A protein surface that mixes aromatic and aliphatic side chains with charged ones poses a chemical problem: a binder must cover the greasy parts without burying polar groups that have no partner. Here that surface is a largely helical site on an Arc-like DNA binding domain-containing protein from Sulfurimonas sp., and the binder is a 76-residue minibinder that meets it with two helices. All structures and binding outcomes here are computational predictions, and none has been measured.

Target sequence: MNRKKIIATVKSQEEEKVPFSLKLPASLKEDIQSLAEKESVSMNSLIVVTLQSLINDDCGNELNKTKSFLVDYRDYLYHQLTGFYPTDPDEAIMKDTMKSKINALNSLLEDDK

Starting binder: GSSSKTERLKRLRAEFKEADDQLMAVALILLKELKKNINKPSFKKSLRIIRKLIEQILSDEQKPKFDEEVEEIEKQ

In silico complex, binder last:
């Protein structure tokens, strides 16, 4: 979960509120309270944005879908190259295009820690 | 035959065009994530590298649209 993104979202949002009662484990309450004080936001706003983020499923999921798509597209291109033997200039250009895309995808998908 | 070859290339081009639309969306997501580091010393180099890689994947039709997004970021 991206803590920095959650904090920025809390500071940017303003919405109508309704009453709600929640019981938390004491250590969790203390941790949320400390974070809210450190970041100068209300504990309630922090909880609301965190729950909204969970409902929207938008934290790291967007990047994971991005990597999954790039891997799938690269695998598709490798599959198309299997048995692809150009017989004219248009097919040769297509093969070169697929190879160029694969090279760029390999570089984009390089895992650098 | 000729009609079979033409149909194969036509199918591949259609699939690439569909993938290009998704690749453009992916490219914009990658730029959004990279912008989070706009104040880091390595930002300009990272942006240049990502631009080159994405331009190798995007169609000639979409490259100018992507380049406009990159240039907008570089003005910042």
């Amino acid at each position: 979960m991206n803590r920095k993104k959650i904090i920025a979202t809390v500071k940017s949002q303003e919405e109508e509120k309704v009453p709600f009662s929640l019981k938390l484990p004491a250590s969790l309450k203390e941790d949320i309270q400390s974070l809210a004080e450190k970041e100068s936001v209300s504990m309630n706003s922090l909880i609301v944005v965190t729950l909204q983020s969970l409902i929207n499923d938008d934290c790291g999921n967007e990047l994971n879908k991005t990597k999954s798509f790039l891997v799938d597209y690269r695998d598709y291109l490798y599959h198309q190259l299997t048995g692809f033997y150009p017989t004219d200039p248009d097919e040769a250009i297509m093969k070169d295009t697929m190879k160029s895309k694969i090279n760029a995808l390999n570089s984009l998908l390089e895992d650098d820690k | 035959g000729s009609s079979s070859k033409t149909e194969r290339l036509k199918r591949l081009r259609a699939e690439f065009k569909e993938a290009d639309d998704q690749l453009m969306a992916v490219a914009l997501i990658l730029l959004k994530e990279l912008k989070k580091n706009i104040n880091k010393p390595s930002f300009k180099k990272s942006l240049r590298i990502i631009r080159k890689l994405i331009e190798q994947i995007l169609s000639d039709e979409q490259k100018p649209k992507f380049d406009e997004e990159v240039e907008e970021i570089e003005k910042q």

Each design mutates the binder and is compared with the parent, the best design so far. Mutations carry forward only when a design becomes the new parent.

The first design is E15N+F16Q, in helix 1. E15 hydrogen-bonds to target Y76, and F16 rests against target L77, M94 and M98. Computed binding goes down. No reliable pose emerges, perhaps because a hydrogen bond and a hydrophobic contact are disturbed together.

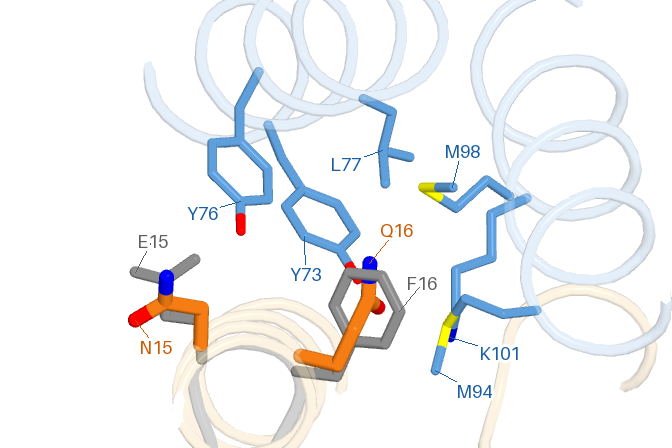
E15N+F16Q overlaid on the parent's pose near target Y76, L77, M94 and M98, with old side chains gray, new ones orange and target residues blue. Dashes in these pictures mark polar contacts in a single prediction; the discussion ignores those that don't recur across predictions.

E33Y+Q56L changes one residue in each helix: E33 lies against target L63, and Q56 against target A104. Computed binding drops, and the placement becomes uncertain. Hydrophobic neighbors alone seem a poor guide to where greasier side chains will fit.

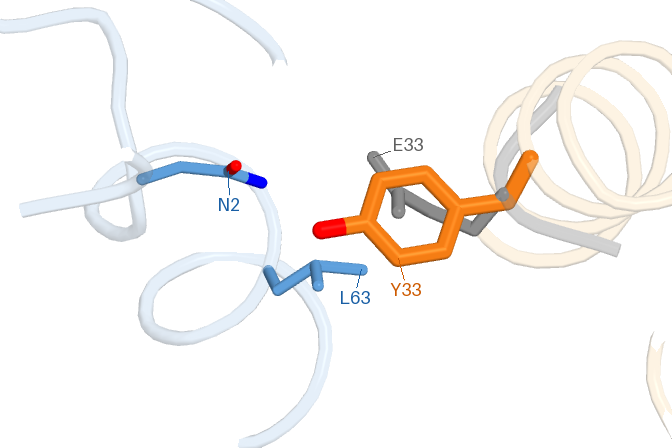
E33Y overlaid on the parent's pose, with target N2 and L63.

E15A+L23T+V26P alters the partner of target Y76, along with L23, which touches target F69 and Y73, and V26, which touches target T66, F69 and L70. Computed binding goes down sharply, leaving no dependable pose. Proline is a natural suspect, since it interrupts a helix's backbone hydrogen bonds.

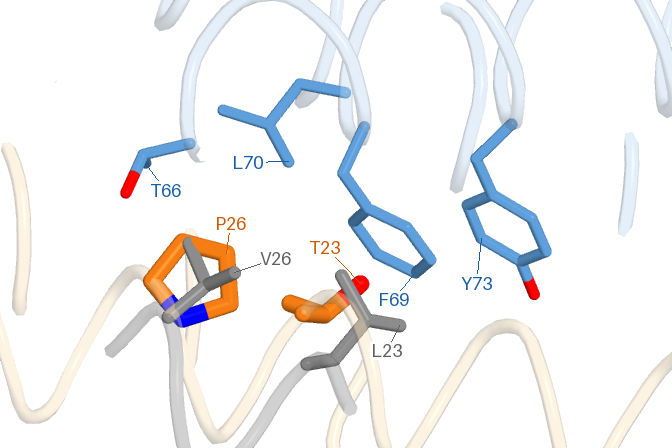
V26P and L23T overlaid on the parent's pose, with target T66, F69, L70 and Y73.

F16Q+I49F again takes the ring away from target L77, M94 and M98, while changing I49 in helix 2, which has no stable partner. Computed binding goes up, and this becomes the parent. The pose shifts: F49 meets target L63, K67, L70 and L108, Q16 only grazes the target, and binder D20 gains a hydrogen bond to target Y73 as E15 loses its own. The new aromatic contact plausibly compensates for the old one.

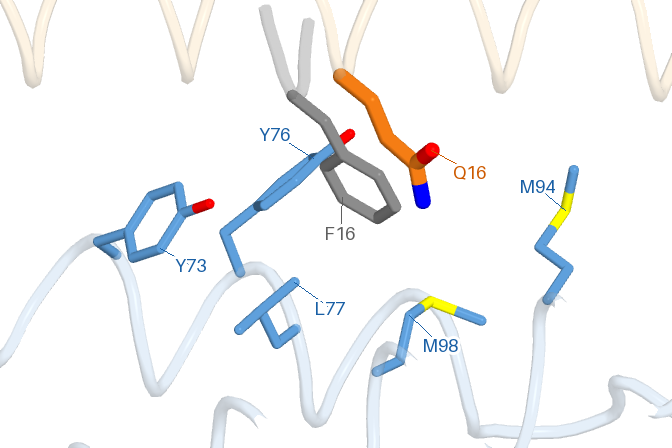
F16Q with target Y73, Y76, L77, M94 and M98.

In L23F+N37T+K40F, the outgoing L23 touches target F69 and Y73, N37 touches target C59, and K40 hydrogen-bonds to the backbone of target S53 and N56. The result is a large fall in computed binding, with no trustworthy pose. Phenylalanine cannot supply lysine's hydrogen bonds and may be too bulky at 23.

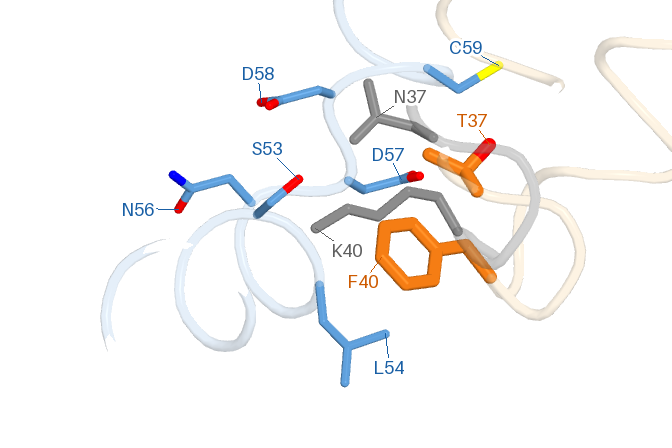
K40F and N37T with target S53, N56 and C59.

A19N+K40L+F49L changes that same lysine, the alanine against target Y73 and Y76, and the ring against target L63, K67, L70 and L108. Computed binding goes far down and the pose is unresolved. Each mutation could disrupt an existing contact, so the blame cannot be assigned.

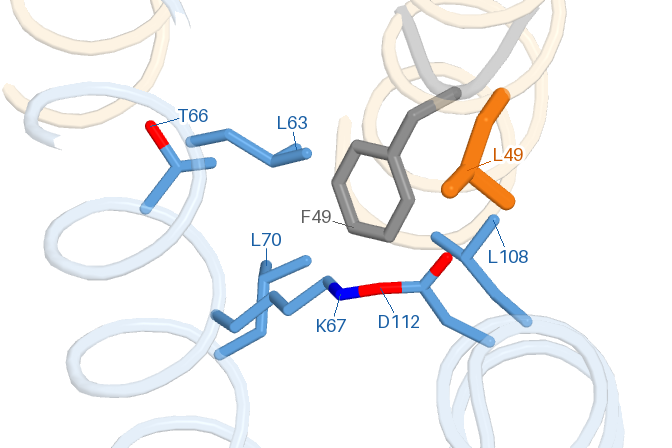
F49L overlaid on the parent's pose, with target L63, K67, L70 and L108.

Next comes Q16W+Q22V. Q16 brushes target Y76 and M98, while Q22 lies on target F69. Computed binding falls steeply, without a credible pose. Tryptophan may demand too much room, and valine is a weaker helix former than glutamine.

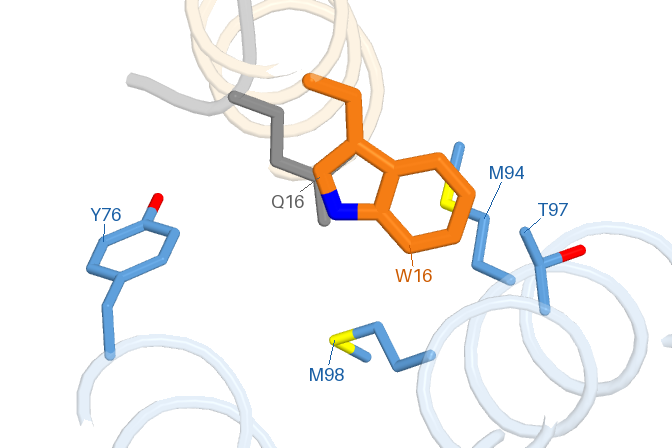
Q16W with target Y76, M94, T97 and M98.

L34V+S42N involves two neighbors of target C59: L34 grazes it, and S42 touches it while hydrogen-bonding to target D57. Computed binding holds about level, and the parent stays. V34 keeps the light touch, and N42 lies against target G60 instead, suggesting that the bonds to D57 are dispensable.

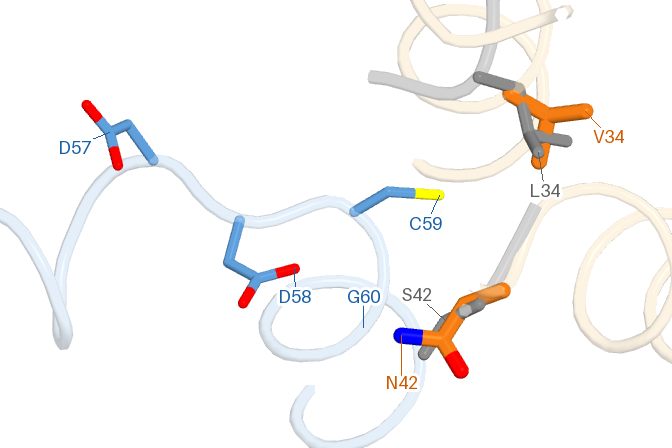
S42N and L34V with target D57, C59 and G60.

R8H+L30F+K52Y replaces R8, in light contact with target F84 and E91; L30, against target E62, L63 and T66; and K52, which touches target L108 and pairs with target D111. Computed binding goes down a long way, and no pose is convincing. Crowding at 30 or the lost salt bridge could be responsible.

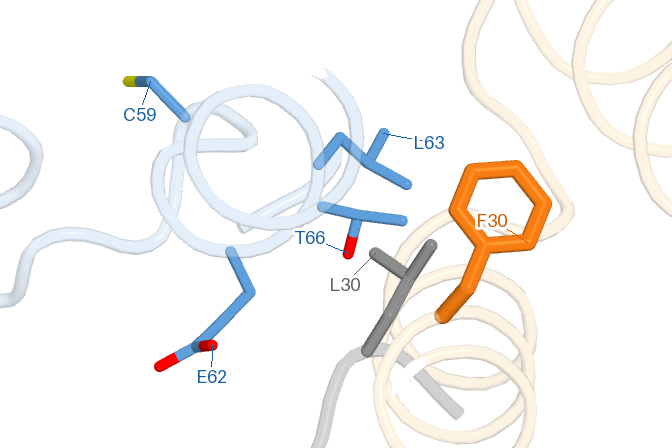
L30F with target C59, E62, L63 and T66.

A19L+I29T enlarges the alanine beside target Y73 and Y76 and shrinks the isoleucine on target E62. Computed binding rises, giving a new parent. L19 now reaches target F69 as well as both tyrosines, T29 stays on E62, and binder E15 regains its bond to Y76. Leucine probably fills space among the rings, while threonine may be a better neighbor for a charged group.

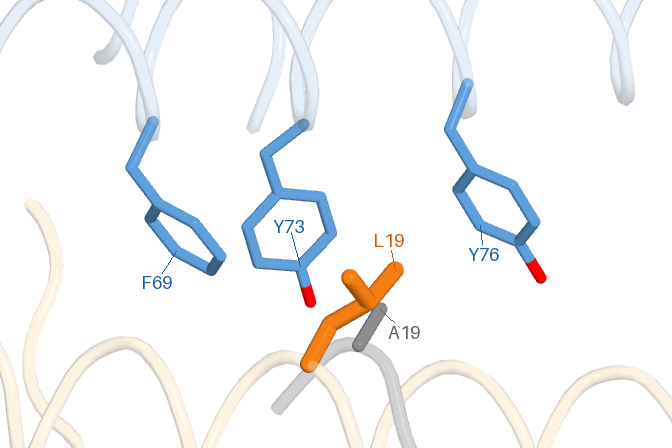
A19L with target F69, Y73 and Y76.

In R8L+Q22K+I57V, R8 starts out touching target F84 and salt-bridged to target E91, Q22 lies on target F69, and I57 on target A104 and L105. Computed binding is essentially unchanged, so the parent remains. K22 and V57 keep their partners, while L8 has none. Binder K5 picks up the bridge to E91, possibly covering for the arginine.

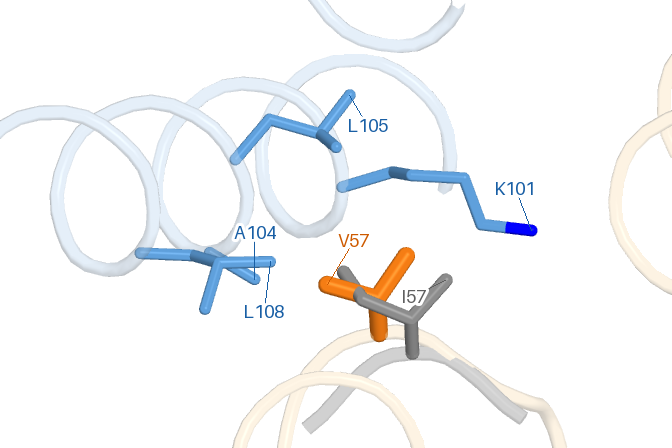
I57V with target K101, A104, L105 and L108.

P41K+S46R+I57V combines that same trimming of I57 with changes at P41, which skims target L54, and S46, which skims target C59 and L63. Again computed binding hardly moves, and the parent is kept. R46 forms a salt bridge with target D57, but binder S42 loses its hydrogen bonds, K41 finds no partner and V57 makes only light contact. Gains and losses may cancel.

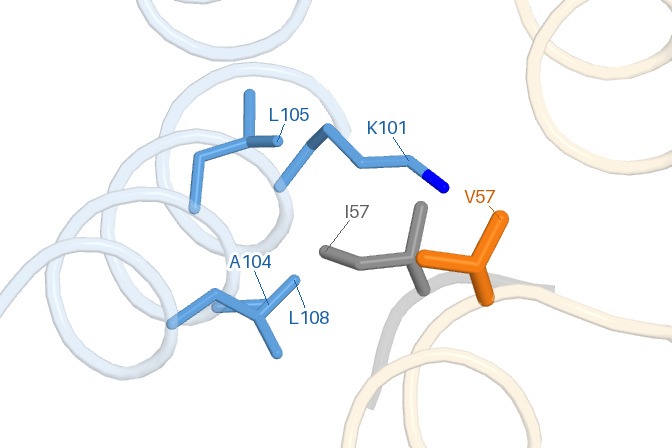
I57V with target K101, A104, L105 and L108.

L9V+L53Q+S59F changes L9, on target D90 and M94; L53, on target L70 and L108; and S59, a loop residue with no regular contact. Computed binding goes up strongly, making this the parent. V9 sits against target D90 and E91, Q53 against target S107 and L108, and F59 grazes target T97 and K101. Binder Q16 now touches target L77 and hydrogen-bonds to K101. The helices may seat better overall, though no single mutation can be credited.

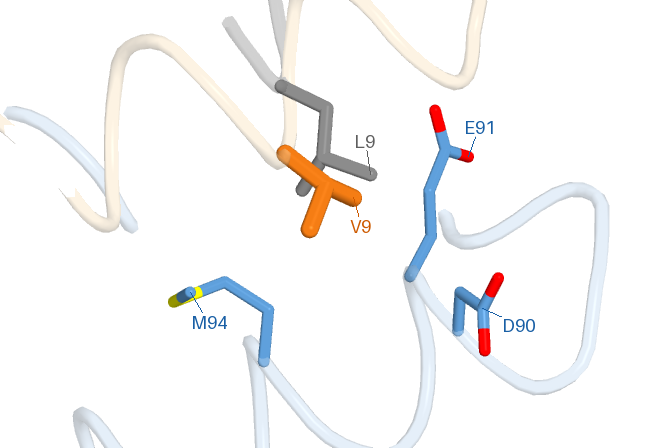
L9V with target D90, E91 and M94.

Q56W+F59Y alters that loop phenylalanine and Q56, which touches target A104 and hydrogen-bonds to the side chain and backbone of target S100. Computed binding drops heavily. W56 keeps only the A104 contact, Y59 has no lasting partner, and binder I57 loses its backbone bond to target K101. The missing hydrogen bonds are a likely cause.

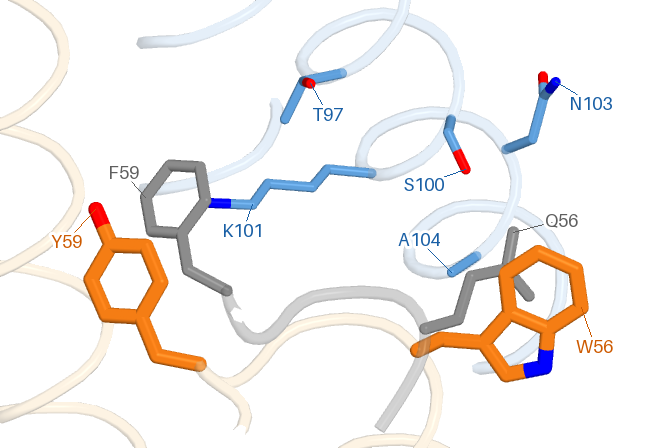
Q56W and F59Y with target T97, S100, K101 and A104.

Q16W+Q22L+Q53I replaces three glutamines: Q16 at target L77 and K101, Q22 at target F69, and Q53 at target S107 and L108. Down goes computed binding, by a wide margin, and the pose is left in doubt. Tryptophan cannot accept a hydrogen bond from lysine as glutamine does, which may contribute.

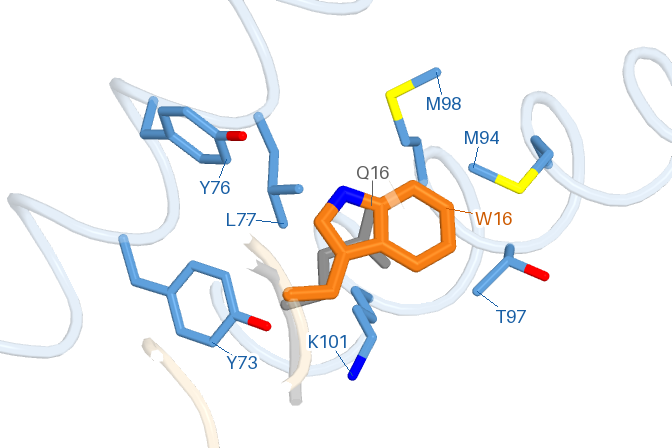
Q16W with target Y76, L77, M94, M98 and K101.

In L12R+N37D+F59Q, L12 is nestled against target Q80, F84 and M94, N37 touches target C59, and F59 grazes target T97 and K101. Computed binding is much lower. The pose shifts, R12 and D37 lack steady partners, Q59 merely brushes K101, and binder R8 loses its salt bridge. A charge probably fits poorly in leucine's largely hydrophobic niche.

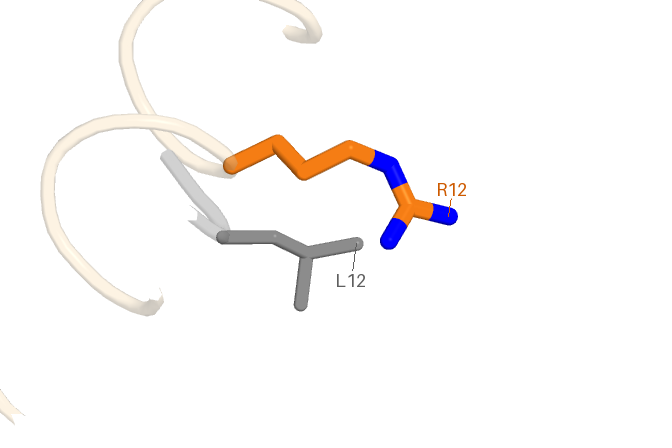
L12R with the old binder overlaid on the new pose, where no target residue is near enough to draw.

L12V+L23R shortens that same leucine and puts a charge in place of L23, which rests on target F69. Computed binding goes down greatly, with no secure pose. Both positions may need leucine's shape, as every design changing either has fared poorly.

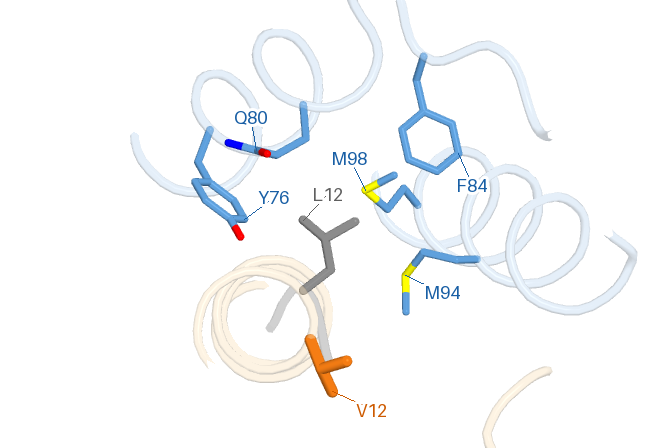
L12V overlaid on the parent's pose, with target Q80, F84 and M94.

Q16W+L19K+E33Y changes Q16 at target L77 and K101, L19 among target F69, Y73 and Y76, and E33 on target E62. Computed binding suffers a large drop. Yet W16 spreads from target Y76 and L77 across to M94, M98 and K101, and Y33 hydrogen-bonds to the backbone of target C59. These contacts apparently fail to offset the loss of Q16's hydrogen bond, of the contact between position 19 and F69, and of binder V9's packing.

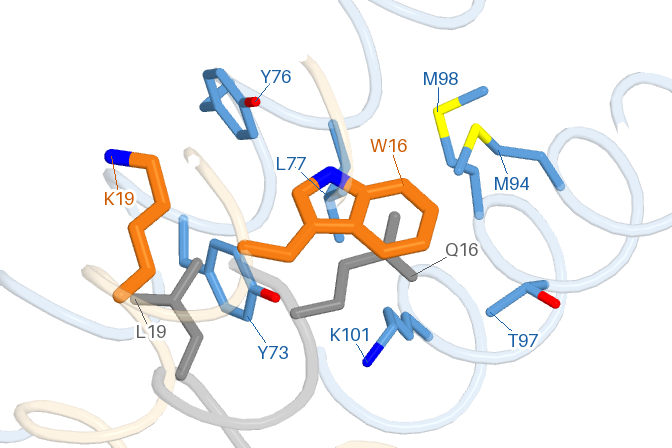
Q16W and L19K with target Y73, Y76, L77, M94, M98 and K101.

L12V+Q53L shortens the leucine at target Q80, F84 and M94, and restores the original leucine where Q53 meets target S107 and L108. Computed binding goes down sharply, and no pose can be trusted. Valine may be too short at 12, but the reversal at 53 could also matter.

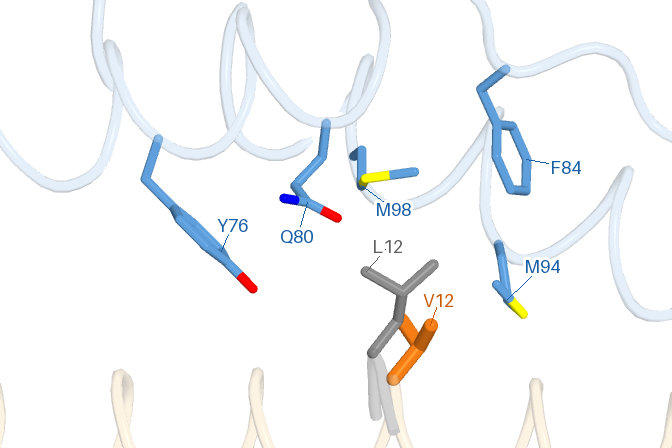
L12V overlaid on the parent's pose, with target Q80, F84 and M94.

The best design overall carries L9V+F16Q+A19L+I29T+I49F+L53Q+S59F. Its computed binding is far above that of the start, and its interface is predicted with confidence.

Final binder: GSSSKTERVKRLRAEQKELDDQLMAVALTLLKELKKNINKPSFKKSLRFIRKQIEQILFDEQKPKFDEEVEEIEKQ

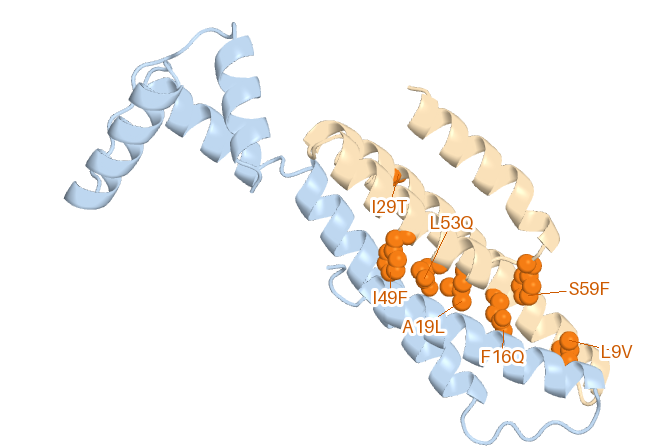
The final complex, with the target pale blue, the binder pale orange and side chains that differ from the start as orange spheres.

The predictions favor a binder with medium-sized aliphatic side chains along helix 1: L12 against target Q80, F84 and M94, L19 among target F69, Y73 and Y76, L23 on F69, and V26 and L30 around target T66. On helix 2, they favor F49 and Q53 beside target S107 and L108, and isoleucine or valine at 57 near target A104 and L105. Polar partners complete the modelled interface: binder E15 for target Y76, Q16 and D20 for target K101, and Q56 for target S100. The binder's loop retains F59, although its light contacts explain little.

Binder positions 8, 34, 41, 42 and 46 appear more forgiving. The predictions argue against charges at 12, 19 or 23, valine at 12, proline within helix 1, and large hydrophobic groups in place of the hydrogen-bonding glutamines at 16 and 56. Because the mutations always came in groups, each of these preferences is an inference.